# Recognition of an Imperialibacter peptidylprolyl isomerase by a nanobody

The surface that this nanobody covered on a peptidylprolyl isomerase from Imperialibacter was built mainly of strands and loops, with a small helical contribution. It mixed aliphatic and aromatic side chains with many acidic ones.

Target sequence: MLTVQKEHIISLRYTMKDDQGVLLEDRMSGRPVEFLYGSGEILPELEANLSGMVPGDVANLNFSTELGNSLVSYFFEVVVEDVRKATESEIANGRPEGAKENTDCGPECECW

Starting nanobody: QVQLVESGGGMVQPGGSLRLSCAASGFILDDDIMHWVRRAPGKGPEWVSTISRYHDDTSYADSVEGRFTISRDNAKNTLYLQMNSLKPEDTALYYCAKISMGLRKDNEDYWGQGTQVTVSS

The predicted pose of the binder on its target:
């Protein structure tokens, strides 16, 4: 069973909510977010909390950021959908490759 | 070259209304979480409202809930803040903002230069 770790391509689904419970971003449906673990594409603190997880695992994470002088909290529910070994080319390029060659499409896009 | 340009500010009497606009360029507004923030004289920035990515889910500071409405027009790539029942304490410089938050690491926060709203009797 492959775990979230360096030299692997991770596929995630997630939601992000604010402290009022408002859904700010929903990536639970549509195409998953894919990335090379450790490439710098993903918020480092979030990525670190996923280490060692396997497909089907769920993480509930809380972060804060500054918005002006206010500290704003937001909450992720993250599902690891898939973990696969990265190819040498993917490691060299720092990003996933594939037949679907997904770009910066949002969750509402149908990318090929 | 992301740019945000606010407009629609002005002077109004208490109880009046204004609609602020934030014209966005260099990115697709609907792809991002967007905020309104205000700075009253002698005070630090105060969060006002937020609108979600792709879906028009919205949140508001307690001080403006029920009086202000955030919205966007994706065809015009423009964010709005409808302000009703204005009070003297709403007097501030109002900014729209695209703040780095979310799953992907983003090195860039963007703010407009602001539009002044003055509520006085």
């Amino acid at each position: 069973m492959l775990t979230v770790q360096k030299e692997h391509i991770i596929s995630l689904r997630y939601t992000m909510k604010d402290d009022q419970g408002v859904l700010l971003e929903d990536r639970m449906s549509g195409r998953p977010v894919e990335f090379l673990y450790g490439s710098g594409e993903i918020l480092p603190e979030l990525e670190a909390n996923l280490s060692g997880m396997v497909p089907g695992d769920v993480a509930n994470l809380n972060f804060s950021t500054e918005l002006g002088n206010s500290l704003v909290s937001y909450f992720f529910e993250v599902v690891v959908e898939d973990v696969r070994k990265a190819t040498e080319s993917e490691i060299a390029n720092g990003r996933p490759e594939g037949a679907k060659e997904n770009t910066d499409c949002g969750p509402e896009c149908e990318c090929w | 070259q992301v740019q945000l340009v606010e407009s629609g500010g002005g002077m109004v009497q208490p109880g009046g209304s204004l609609r602020l606009s934030c014209a966005a360029s260099g990115f697709i507004l609907d792809d991002d979480i967007m905020h309104w923030v205000r700075r009253a004289p002698g005070k630090g920035p105060e969060w006002v409202s937020t609108i979600s990515r792709y879906h028009d889910d919205t949140s508001y500071a307690d001080s403006v809930e029920g009086r202000f409405t955030i919205s966007r027009d994706n065809a015009k790539n423009t964010l709005y803040l409808q302000m009703n029942s204005l009070k003297p304490e709403d007097t501030a410089l109002y900014y729209c903002a695209k703040i780095s938050m979310g799953l992907r690491k983003d090195n860039e926060d963007y703010w407009g230069q602001g539009t002044q709203v003055t509520v006085s009797s």

All structures and binding effects described here were computed, and none should be taken as an experimental observation. Residues are numbered sequentially along each chain, without an antibody numbering scheme.

In the starting complex, the binder's CDR2 lay along target residues Val22 to Glu25. CDR3 placed Leu103 among the target's Tyr14, Val33, Ile42, Leu46 and Phe76, while binder residues His35, Val37, Trp47, Ile99 and Trp111 surrounded target Leu67. Each candidate was made from the best design so far, called the parent, and compared with it.

## R53I + H55S + T58I

The first candidate carried three CDR2 mutations. Binder Arg53 had made a backbone hydrogen bond with target Leu24 and rested against Glu25 in a salt bridge, although it also lay near the target's like-charged Arg27. Binder His55 had no lasting contact, and Thr58 only grazed target Val22.

The mutations rendered the binder far less sticky in the prediction, and no reliable bound arrangement emerged. Loss of the Arg53 interactions was a plausible cause, but the three effects could not be separated.

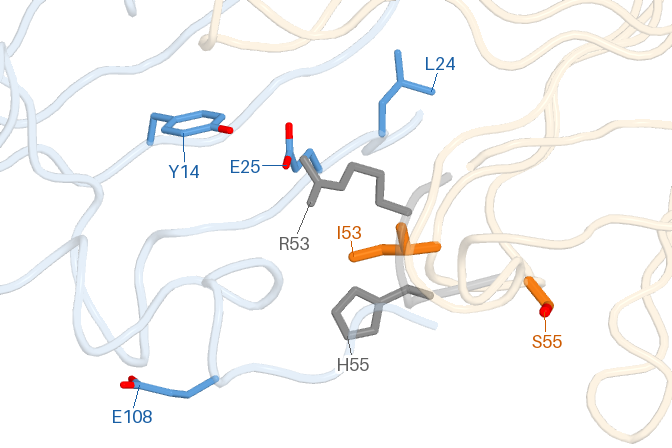
R53I and H55S, with old side chains in gray, new ones in orange, and target Tyr14, Leu24, Glu25 and Glu108 in blue. In every panel, a dashed line is a polar contact in that particular model; the description keeps to bonds found in a majority of the models.

## S52Y + Y54F + G102E

In CDR2, Ser52 had rested on target Leu24 and Tyr54 on target Gly106. In CDR3, Gly102 had lightly touched the target's Met16, Leu43, Tyr74 and Phe76.

This variant's predicted affinity decreased sharply, and its placement became uncertain. Tyrosine may have crowded position 52, or glutamate may have brought a charge into nonpolar surroundings.

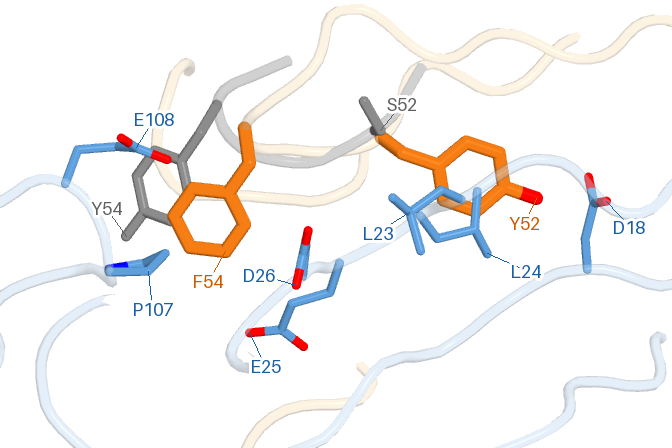
S52Y and Y54F laid onto the parent's pose, near target Asp18, Leu23, Leu24 and Pro107.

## D57W

Asp57 in CDR2 had made only glancing contact with target Val22 and Leu23. D57W left the nanobody a stronger predicted binder, and this candidate became the parent.

The tryptophan packed against target Leu23 and Asp26. Elsewhere, backbone hydrogen bonds appeared from binder Pro45 to target Ser70 and from binder Ser100 to target Thr65, and binder Trp111 reached target Gly68. The broad indole probably covered surface that aspartate could not, and removing a negative charge near target Asp26 may also have helped.

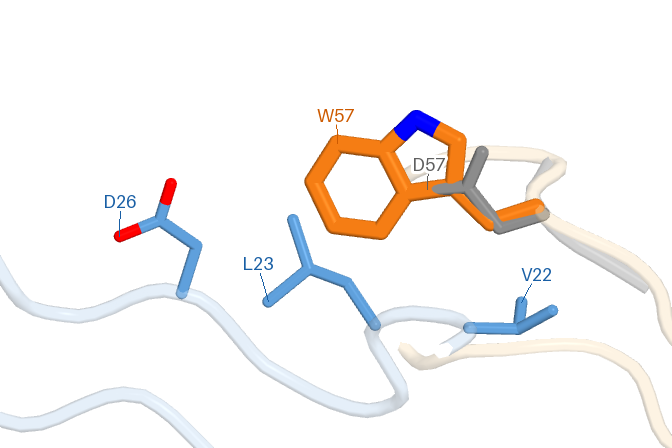
D57W with target Val22, Leu23 and Asp26.

## S52A

This mutation removed the hydroxyl from binder Ser52, which lay against target Leu24. It made computed binding essentially no different, and the parent was retained.

Alanine kept the Leu24 contact, and binder Tyr54 gained one with target Cys105. The hydroxyl therefore appeared dispensable.

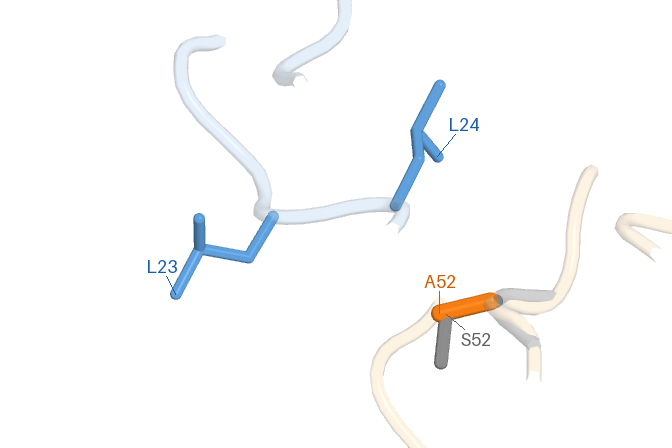
S52A with target Leu23 and Leu24.

## R53A

Here binder Arg53, which paired with the backbone of target Leu24 and the charge of Glu25, was shortened to alanine. R53A rendered the modelled binder less sticky toward the target.

Alanine merely brushed Leu24, and both the salt bridge and the backbone hydrogen bond were gone. Either loss could have mattered. A side-chain mutation had disturbed a main-chain interaction, perhaps by letting the loop shift.

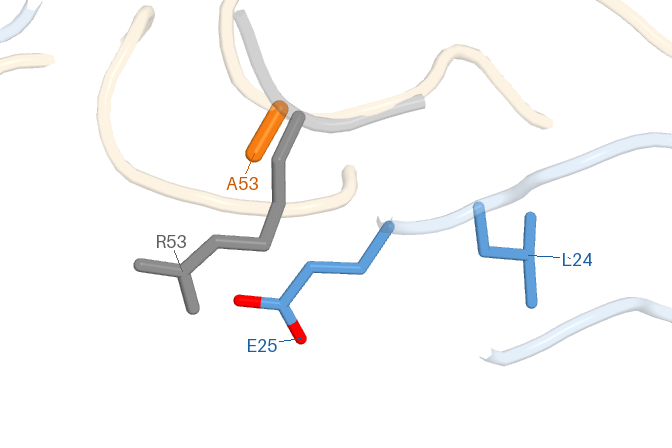
R53A with target Leu24 and Glu25.

## G102F

Gly102 in CDR3, lying just within reach of target Met16, Leu43, Tyr74 and Phe76, was given an aromatic ring. The G102F variant's expected affinity fell steeply.

No dependable complex was obtained. Although the neighbourhood was hydrophobic, it probably lacked room for the ring, or the loop needed a backbone shape that glycine adopts most easily.

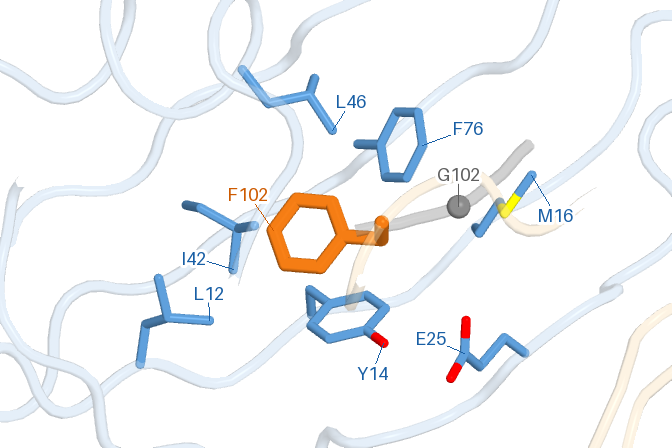
G102F with target Tyr14, Met16, Ile42, Leu46 and Phe76.

## S52R

Arginine replaced the small CDR2 serine that sat against target Leu24. S52R left the nanobody a much weaker binder in the calculation, without a well-defined position on the target.

Because alanine had been tolerated, bulk was the likely problem, and the nearby acidic residues apparently did not compensate. The earlier candidate containing S52Y fitted this reading.

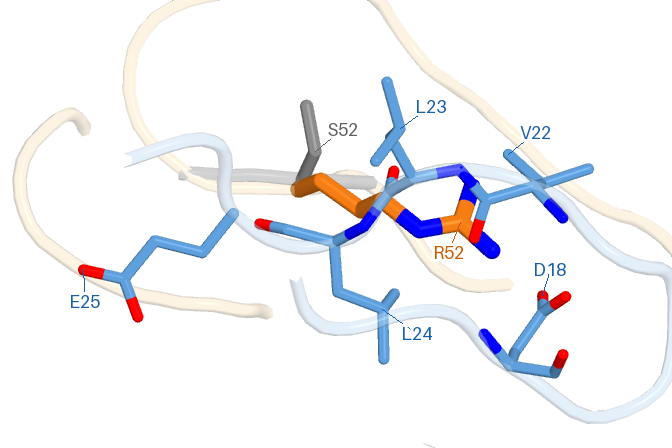
S52R laid onto the parent's pose, near target Asp18, Val22, Leu23, Leu24 and Glu25.

## R53Y

Tyrosine took the place of binder Arg53, the partner of target Leu24 and Glu25. R53Y made predicted binding far weaker.

The complex was too uncertain for contacts to be assigned. Since alanine had also removed the charge at a smaller cost, the rigid ring may additionally have obstructed the approach of the two backbones.

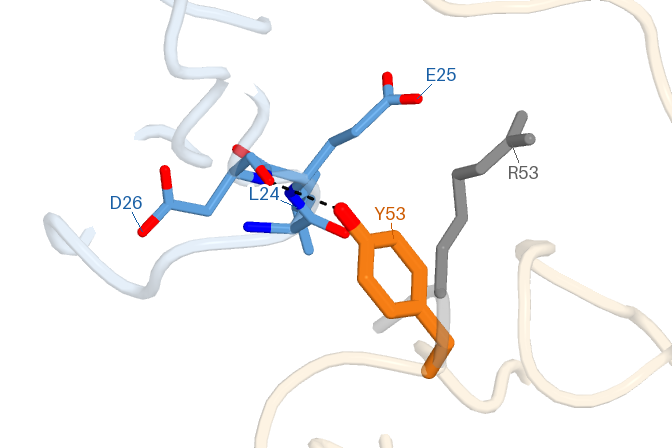
R53Y with target Leu24, Glu25 and Asp26.

## A97I + L103W + K105M

These mutations all lay in CDR3. Ala97 had skimmed target Leu67. Leu103 had occupied the hydrophobic patch around target Tyr14 and made a backbone hydrogen bond with target Leu43, while Lys105 had made one with target Glu41.

The variant's computed affinity decreased greatly, and no convincing binding mode remained. Overfilling at position 97 or 103 was a reasonable explanation, though no mutation was isolated.

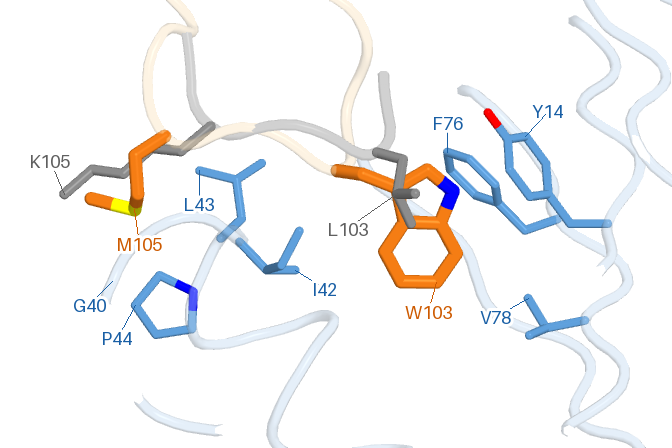
L103W and K105M with target Tyr14, Ile42, Leu43, Pro44 and Phe76.

## M101V + L103I + K105A

In CDR3, Met101 had leaned on target Tyr74, Leu103 had filled the hydrophobic patch, and Lys105 had bonded to the backbone of target Glu41. Together the mutations left a far weaker predicted binder.

Val101 touched target Met16 and Tyr74. Ile103 kept its backbone bond but lost target Val33 and Phe76, while Ala105 kept its own and touched target Ile42. The bond from binder Ser100 to target Thr65 disappeared. Valine and isoleucine both branch next to the backbone, which may have altered how the loop sat, but the individual costs were unresolved.

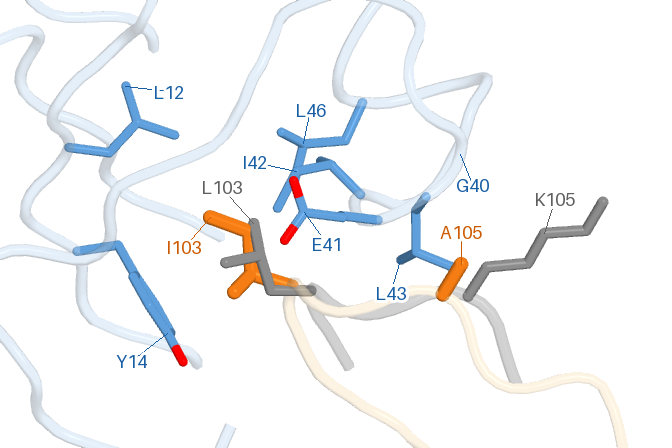
L103I and K105A with target Tyr14, Glu41, Ile42, Leu43 and Leu46.

## S52A + T58A + R104Y

In CDR2, Ser52 had contacted target Leu24, and Thr58 had grazed target Val22. Arg104 in CDR3, paired with target Asp104 in the starting design, formed a salt bridge with target Glu41 in the parent.

The combination made modelled binding stronger, and all three mutations joined D57W in the new parent. Both alanines preserved the earlier contacts, and Tyr104 lay against target Glu41 and Ile42, although binder Pro45 lost its bond to target Ser70. As S52A alone had been neutral, aromatic packing in place of a salt bridge was a plausible source of the gain. A contribution from T58A or from the combination could not be excluded.

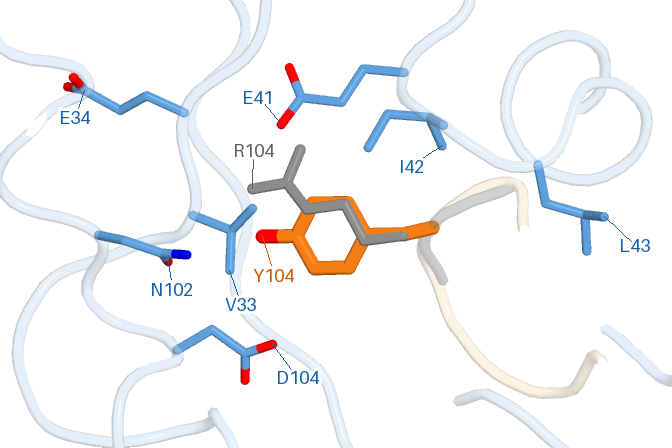
R104Y with target Val33, Glu41, Ile42 and Asp104.

## M101I + L103I + D106N

In this parent's CDR3, Met101 touched target Met16 and Tyr74, and Leu103 touched target Tyr14, Val33, Ile42 and Leu46. Binder Asp106 had no persistent partner. The mutations were predicted to render the binder less sticky.

Ile101 added a contact with target Thr65, Ile103 lost target Val33, and Asn106 remained unengaged. Binder Thr50 reached target Leu24, but the Ser100 bond to target Thr65 and the Trp111 contact with target Leu67 were lost. Branching near the backbone again seemed to unsettle CDR3.

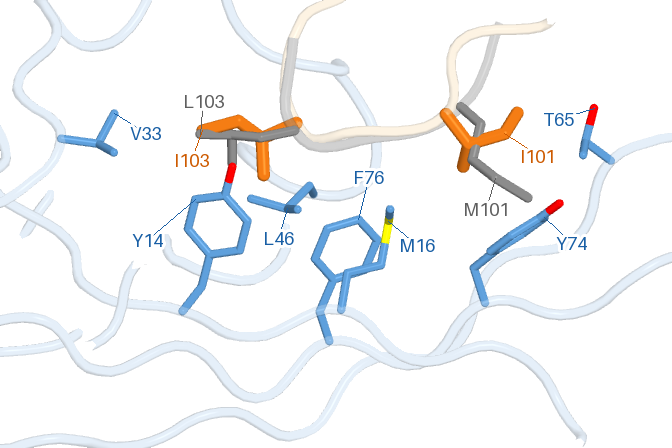
L103I and M101I with target Tyr14, Met16, Val33, Thr65 and Tyr74.

## I99A + G102V + Y104F

Within CDR3, Ile99 had helped enclose target Leu67, Gly102 had lain lightly against target Met16 and its neighbours, and Tyr104 had covered target Glu41 and Ile42. The variant's predicted affinity decreased.

Val102 packed against target Met16, Phe63 and Tyr74, and Phe104 added target Val33. However, Ala99 no longer reached target Leu67. Among other rearrangements, binder Trp57, Ser59 and Ser100 lost contacts with target Asp26, Val22 and Thr65, respectively. The new packing apparently did not repay these losses, though no single mutation could be blamed.

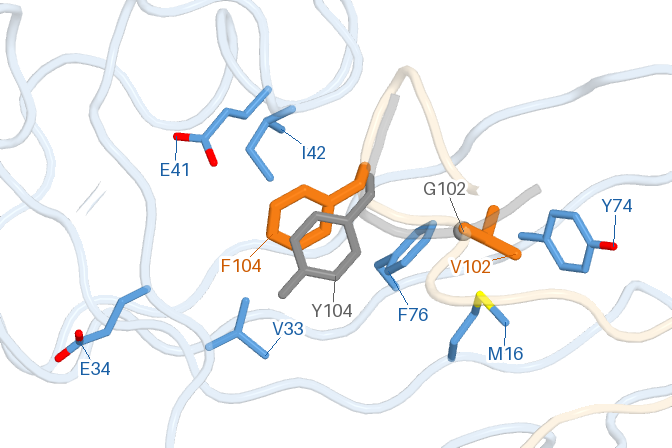
Y104F and G102V with target Met16, Val33, Glu41, Ile42 and Tyr74.

## M101I

This candidate changed only binder Met101, which lay against target Met16 and Tyr74. M101I left the nanobody a weaker binder in the model.

Isoleucine retained only Tyr74, and binder Ser100 lost its hydrogen bond to target Thr65. That bond vanished in every candidate with valine or isoleucine at position 101, even when Met16 was contacted. The flexible, unbranched methionine probably allowed the adjacent backbone to sit more favorably.

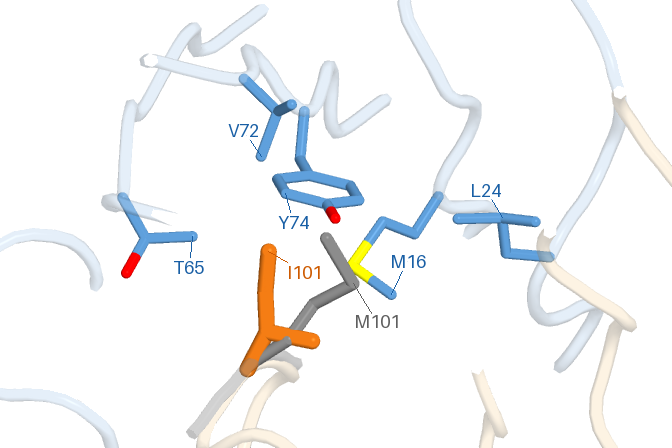
M101I with target Met16, Thr65, Val72 and Tyr74.

## R53S

Serine replaced binder Arg53, which still held its backbone bond with target Leu24 and its salt bridge with Glu25. R53S made no appreciable difference to predicted binding and was not carried forward.

Serine preserved the backbone pairing and added its own hydrogen bond to the Leu24 backbone. Binder Ile33 gained contact with target Glu25, and binder Thr50 with target Leu24. This suggested that the salt bridge was replaceable when the backbone pairing survived, although the other mutations at position 53 had been made in earlier parents.

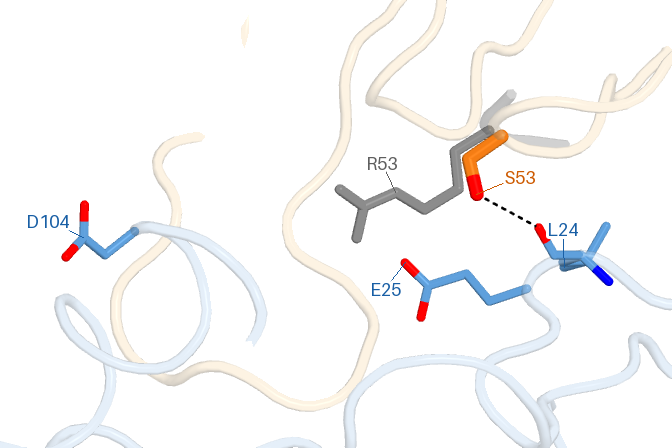
R53S with target Leu24, Glu25 and Asp104.

## D106N

Asp106 in CDR3, which had no stable contact with the target, was changed to its neutral amide. D106N rendered the binder neither noticeably more nor less sticky in the prediction, and the parent was kept.

Asparagine likewise found no partner, so the charge here seemed unimportant.

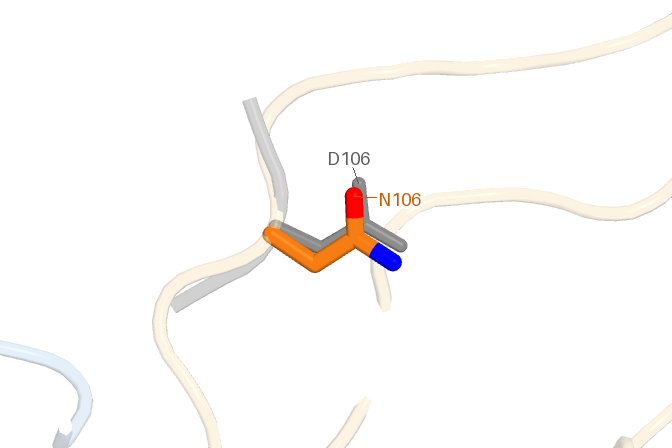
D106N, with no target residue close enough to be drawn.

## The resulting design: S52A + D57W + T58A + R104Y

The best design came from adding S52A + T58A + R104Y to the D57W parent. Its interface was modelled with confidence, and it was predicted to bind far better than the starting nanobody.

Final sequence: QVQLVESGGGMVQPGGSLRLSCAASGFILDDDIMHWVRRAPGKGPEWVSTIARYHDWASYADSVEGRFTISRDNAKNTLYLQMNSLKPEDTALYYCAKISMGLYKDNEDYWGQGTQVTVSS

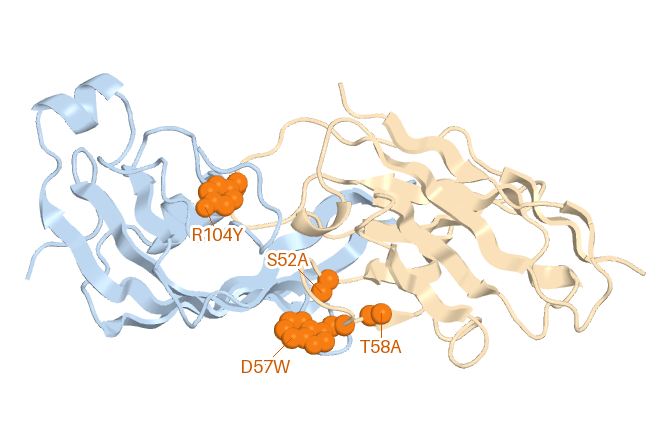
The whole final complex, with the target in pale blue, the binder in pale orange and the side chains that differ from the start as orange spheres.

## What the target wanted from a binder

The predictions favored a CDR3 fitted closely to the target's hydrophobic surface, with unbranched methionine at 101, glycine at 102 and leucine at 103, although leucine was only replaced alongside other mutations. Backbone hydrogen bonds tied this loop to target Glu41, Leu43 and Thr65. Tyrosine at binder position 104 belonged to a favorable combination, and Ile99 with its CDR1 and framework neighbours kept target Leu67 enclosed.

In CDR2, the predictions favored a small residue at 52, tryptophan at 57 over target Leu23 and Asp26, and a residue at 53 that preserved the backbone bond with target Leu24, as arginine and serine did. They disfavored bulk at binder positions 52 and 102, alanine or tyrosine at 53, and branching near the backbone at 101. Despite the target's many acidic residues, close packing and backbone hydrogen bonds appeared to count for more than salt bridges.